An aspartate on a helix, with a tyrosine and two tryptophans close by, lay within the site studied here. The target was an N-acetyltransferase domain-containing protein, possibly just one domain of it, and the binder was a nanobody.

Target sequence: MTDLRFAKEPDASRYTLHRGDDLVSVLDYRDDGRTVAMTRAYTVPTFRGHGYAGELVERAVEELEARGDRKVIPVCWYVADWFDANPSRRGILNPRP

Starting nanobody: QVQLVESGGGLVRTGGSLRLSCAASGSISSNTLTKWYRQAPGLQREWIATITSSGIPDYASSVEGRFTGSRENEETVYLYLNNLEPEDTAVYYCEVVDLGDEERYWGQGTQVTVSS

All structures and outcomes came from predicted complexes and their scoring, not from measurement. Numbering runs sequentially along each chain, following no antibody scheme.

At the start, that aspartate, target D81, met the nanobody's L33 and K35 from CDR1 and V97 and L99 from CDR3. Binder E102 and R104 reached target Y78 and W77, respectively. This design was the first baseline.

## Trial 1: D101→Y

The CDR3 replacement D101→Y was superior by the score and became the baseline. The aspartate had only grazed target G49, whereas tyrosine packed against it. Glycine leaves its backbone exposed, which probably suited a flat ring.

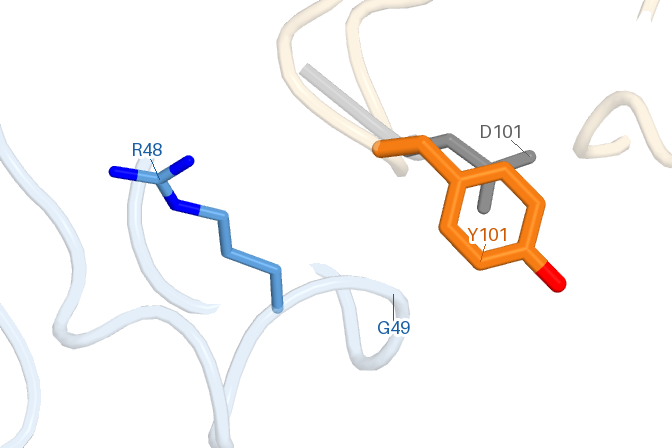
D101→Y near target R48 and G49, with the old side chain gray, the new one orange and target residues blue. Dashes in these pictures mark polar contacts in a single prediction; a bond that most other predictions lack is treated as absent in the text.

## Trial 2: K35→H

K35→H, in CDR1, was far inferior by the score. Lysine had formed salt bridges with target D81 and D84; histidine made just a hydrogen bond to D81. Shorter and mostly neutral, it was likely a poor match for this acidic pair.

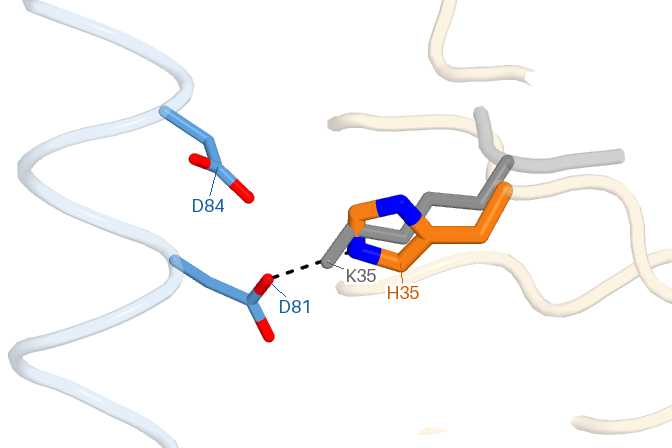
K35→H beside target D81 and D84.

## Trial 3: K35→R/L99→G/E102→K

By the score, K35→R/L99→G/E102→K was far inferior. The nanobody could not be placed reliably, so its new contacts were unknown. The changes altered the cation facing target D81 and D84, removed the leucine lying against Y78, D81 and W82, and reversed the charge beside T43. Their separate effects could not be untangled.

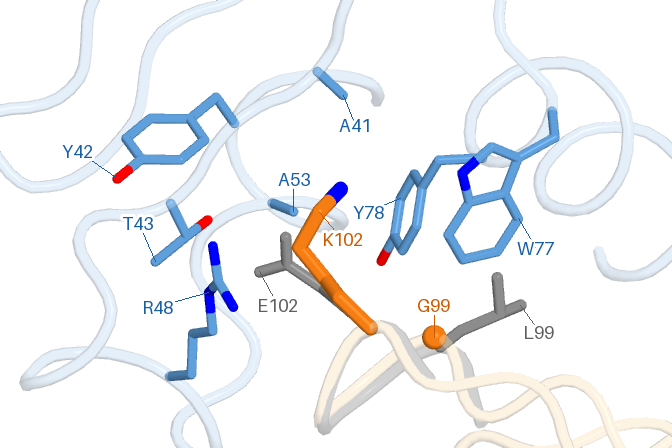
E102→K and L99→G laid onto the earlier design's pose, near target T43, A53, W77 and Y78.

## Trial 4: Y101→T/E102→Q/R104→I

The CDR3 combination Y101→T/E102→Q/R104→I proved far inferior by the score and gave no trustworthy binding geometry. It removed the ring on target G49, the charge beside T43 and the arginine against W77, any of which might have mattered.

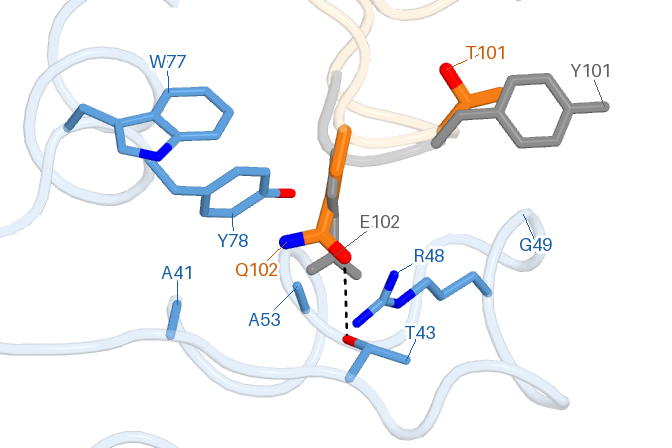
E102→Q and Y101→T with target T43, G49, A53 and Y78.

## Trial 5: E102→A

E102→A left the design far inferior by the score. This CDR3 glutamate had hydrogen-bonded to target T43, on a strand, while resting against A53 and Y78. Alanine retained only Y78, suggesting that the position needed both reach and a polar tip.

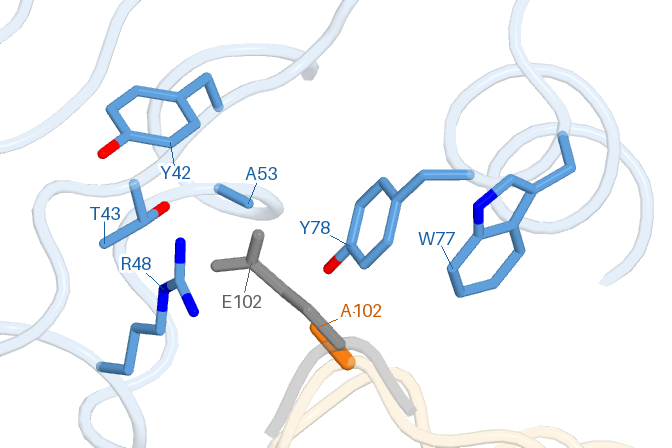
E102→A among target T43, A53 and Y78.

## Trial 6: R104→Y

With R104→Y in CDR3, the design was far inferior by the score. Tyrosine gained a hydrogen bond to target D81 but gave up arginine's contact with W77. A flat, positive guanidinium group sits well against tryptophan, and the new bond apparently did not compensate.

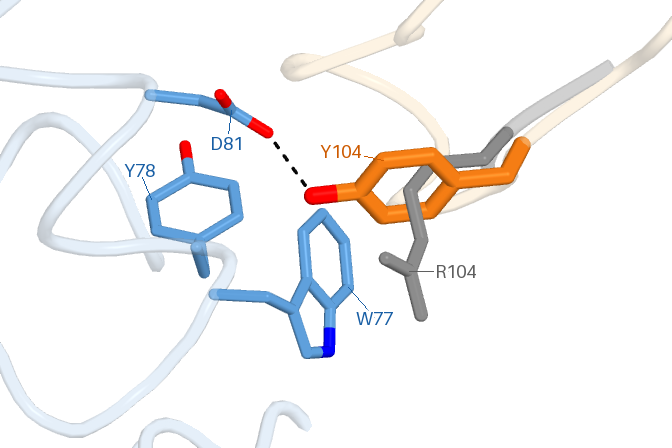
R104→Y with target W77, Y78 and D81.

## Trial 7: V97→I

V97→I was about level with the baseline by the score, so valine stayed. Both side chains lay against target D81 from CDR3, and the extra carbon found no new partner.

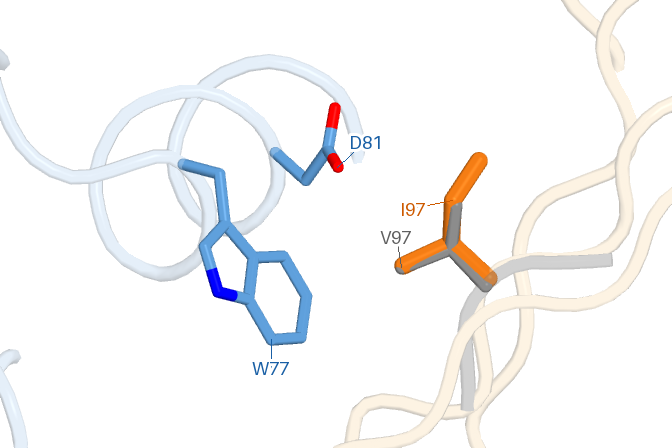
V97→I next to target W77 and D81.

## Trial 8: N31→G/L33→I/Y101→D

N31→G/L33→I/Y101→D came out far inferior by the score. In CDR1, position 31 had no stable target contact before or after, while isoleucine at 33 kept target D81 and A85 but lost D84. Aspartate at 101 again only brushed target G49. That reversal of trial 1 probably contributed, though the share of the CDR1 replacements remained unknown.

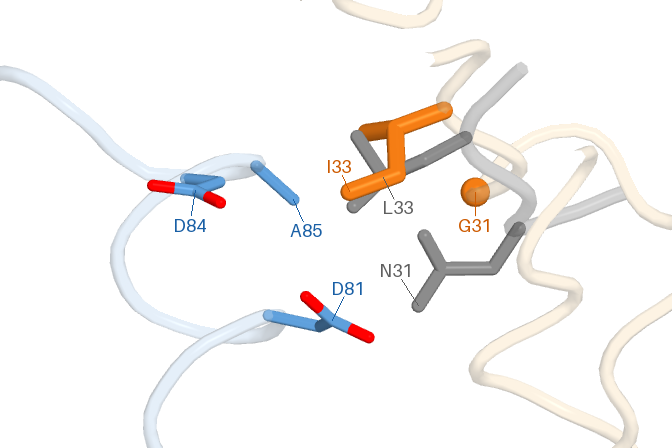
L33→I and N31→G with target D81, D84 and A85.

## Trial 9: L33→F/L99→I/Y101→F

The score rated L33→F/L99→I/Y101→F far inferior, and no dependable pose emerged. Both leucines had rested on the target helix around D81, and the tyrosine on G49. All the new residues were hydrophobic, so shape may have mattered, but none was tested alone.

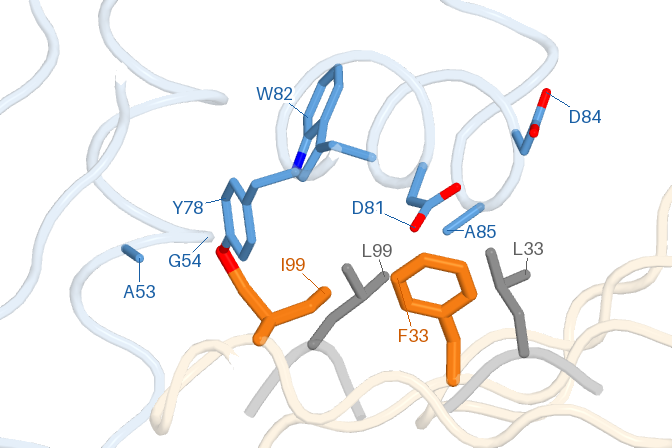
L99→I and L33→F with target Y78, D81, W82, D84 and A85.

## Trial 10: R104→G

R104→G was far inferior by the score. Glycine lost the contact with target W77, made no lasting substitute and may also have loosened CDR3. Together with trial 6, this pointed to the value of arginine lying against that tryptophan.

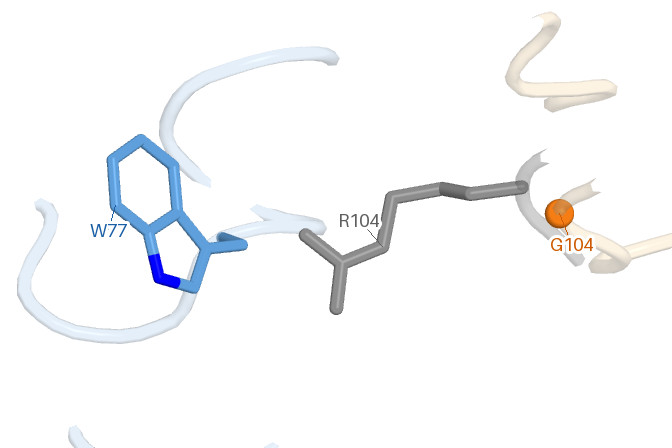
R104→G beside target W77.

## Trial 11: K35→R

On its own, K35→R was inferior by the score. Arginine formed salt bridges to target D81 and D84 just as lysine had, so the contacts did not explain the drop. Its bulkier head may have fitted less comfortably.

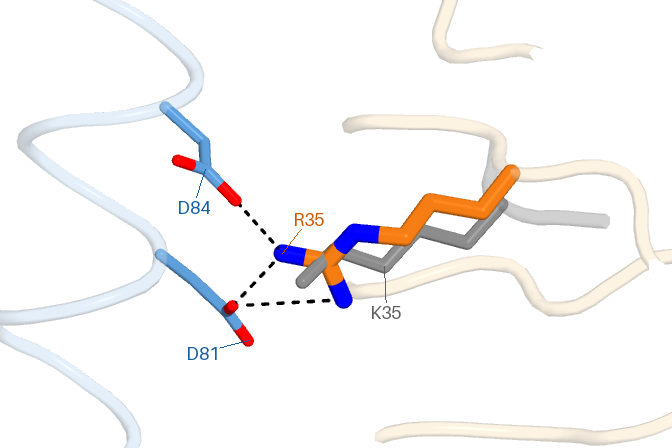
K35→R facing target D81 and D84.

## Trial 12: L99→P

L99→P gave a design far inferior by the score, with its placement on the target uncertain. Leucine had combined side-chain packing with a backbone hydrogen bond to target Y78. Proline lacks an amide hydrogen and restricts the backbone, so it may have broken that bond or reshaped CDR3.

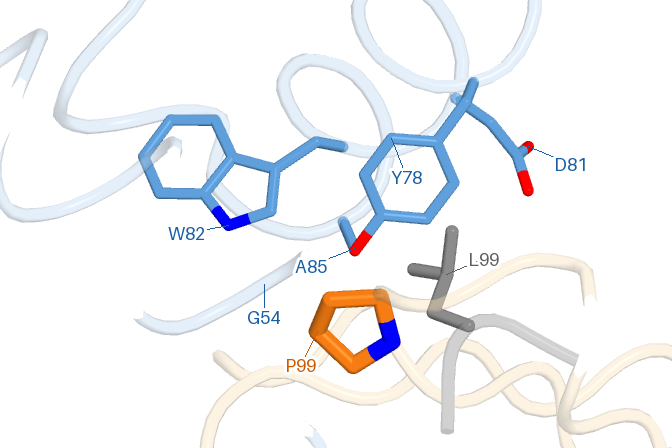
L99→P near target Y78, D81 and W82.

## Trial 13: D58→E

In CDR2, D58→E was superior by the score and joined Y101 in the baseline. Aspartate had scarcely reached target R90, while glutamate, one carbon longer, formed a salt bridge with it. It also came near the like-charged target D84, a cost that the bridge seemed to outweigh.

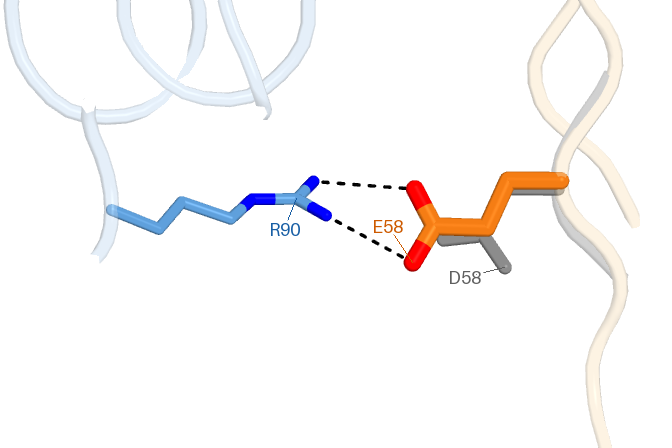
D58→E beside target R90.

## Trial 14: V97→T/L99→F/G100→N

V97→T/L99→F/G100→N proved superior by the score, and all three CDR3 replacements entered the baseline. Threonine kept valine's contact with target D81 and added a hydrogen bond to it. Phenylalanine preserved the backbone bond to target Y78 and the packing on Y78 and D81, and also covered W82 and A85. Asparagine retained the backbone-to-backbone bond with target G49 and now packed there too.

Elsewhere, binder K35 settled against target D84, binder T52 met target A85, and binder R104 gained a salt bridge to target D81. The fit appeared closer overall, but no single replacement could be credited.

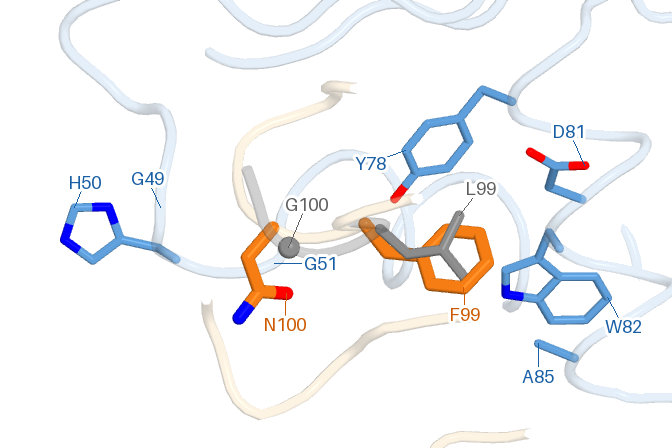
L99→F and G100→N with target G49, Y78, D81, W82 and A85.

## Trial 15: L33→H

By the score, L33→H was far inferior. The CDR1 leucine had spanned target D81, D84 and A85, whereas histidine touched only D81, and binder T52 also lost A85. A rigid polar ring probably followed the helix surface less well.

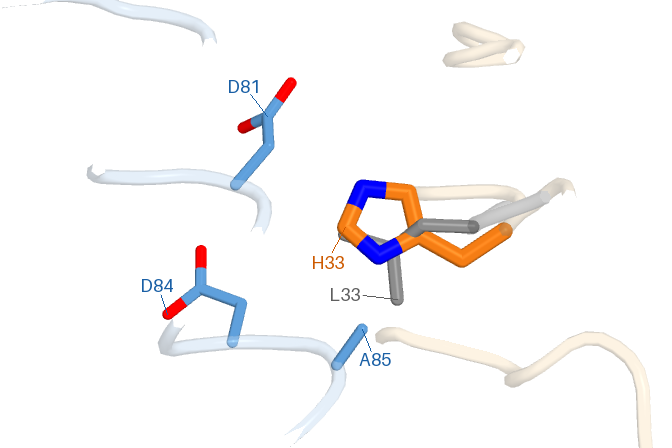
L33→H with target D81, D84 and A85.

## Trial 16: T97→R

T97→R turned out inferior by the score. Arginine exchanged threonine's hydrogen bond to target D81 for a salt bridge, and binder E95 no longer sat near that like charge. However, binder K35 stopped packing against target D84, and binder T52 against target A85. The long side chain may have improved charge pairing at the expense of the surrounding fit.

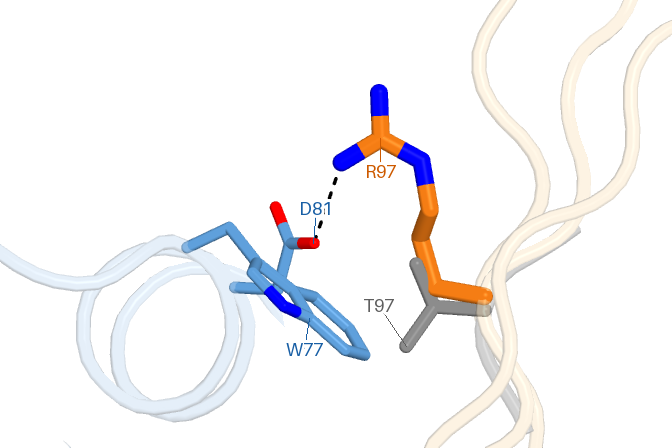
T97→R near target W77 and D81.

## Trial 17: K35→T

K35→T was inferior by the score. Threonine made no consistent target contact, forfeiting the salt bridges to D81 and D84, presumably for lack of length and charge. The contacts did not explain why histidine, on an earlier baseline, had cost more.

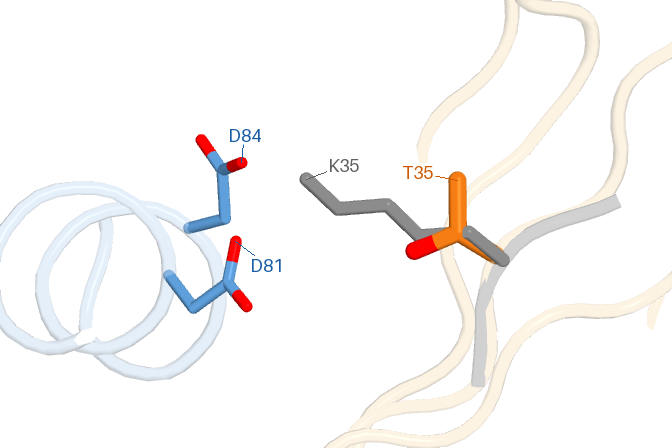
K35→T with target D81 and D84.

## Trial 18: L33→F/K35→M/N100→V

Together, L33→F/K35→M/N100→V were far inferior by the score and yielded no credible pose. They enlarged the residue on the target helix, removed the charge paired with D81 and D84, and put a branched side chain beside G49. Which mattered most was unresolved.

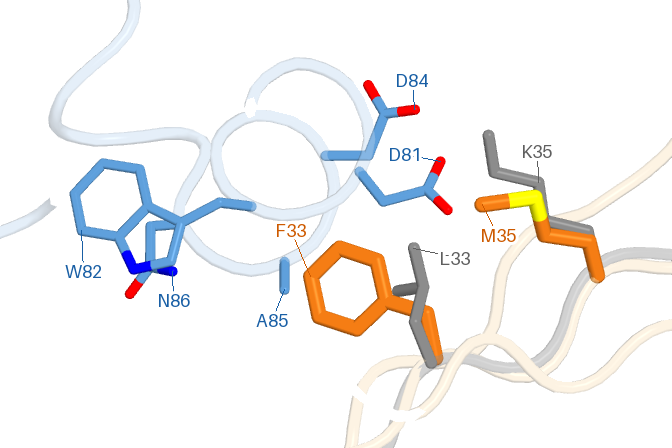
L33→F and K35→M laid onto the earlier design's pose, near target D81, D84 and A85.

## Trial 19: L33→N

The replacement L33→N was inferior by the score. Asparagine kept target A85 but lost leucine's contacts with D81 and D84. As with histidine, a polar side chain seemed to cover this stretch of helix less fully.

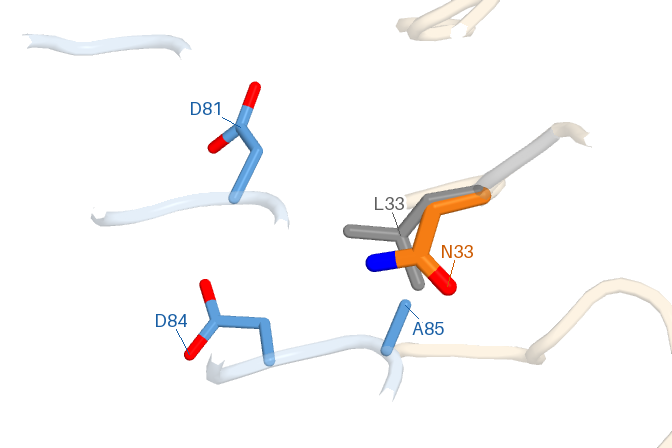
L33→N beside target D81, D84 and A85.

## The resulting design

The best design was the baseline from trial 14, carrying D58→E/V97→T/L99→F/G100→N/D101→Y. It was far superior to the start by the score, and its interface was predicted with confidence.

Final nanobody: QVQLVESGGGLVRTGGSLRLSCAASGSISSNTLTKWYRQAPGLQREWIATITSSGIPEYASSVEGRFTGSRENEETVYLYLNNLEPEDTAVYYCEVTDFNYEERYWGQGTQVTVSS

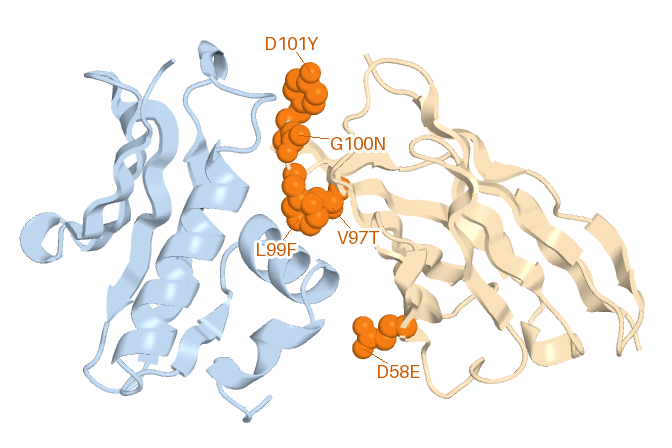
The whole final complex, with the target pale blue, the binder pale orange and side chains that differ from the start as orange spheres.

Along the target's acidic helix, the predictions favored binder L33 lying across D81, D84 and A85, binder K35 bridging both aspartates, and a small residue at 97, finally a hydrogen-bonding threonine. At 58, they favored a glutamate long enough to reach target R90.

In CDR3, they favored E102 bonding to target T43, R104 against target W77 and D81, and a tyrosine at 101 on target R48 and G49. Hydrophobic F99 on target Y78 and W82, and N100 on target G49, each kept a backbone hydrogen bond, though they were supported only as a set with T97.

The predictions disfavored polar residues at 33, proline at 99, arginine at 97, trimming 102 or 104, tyrosine at 104, and every tested substitute for K35, even arginine. Predicted binding tended to improve when new contacts were added and the existing packing survived.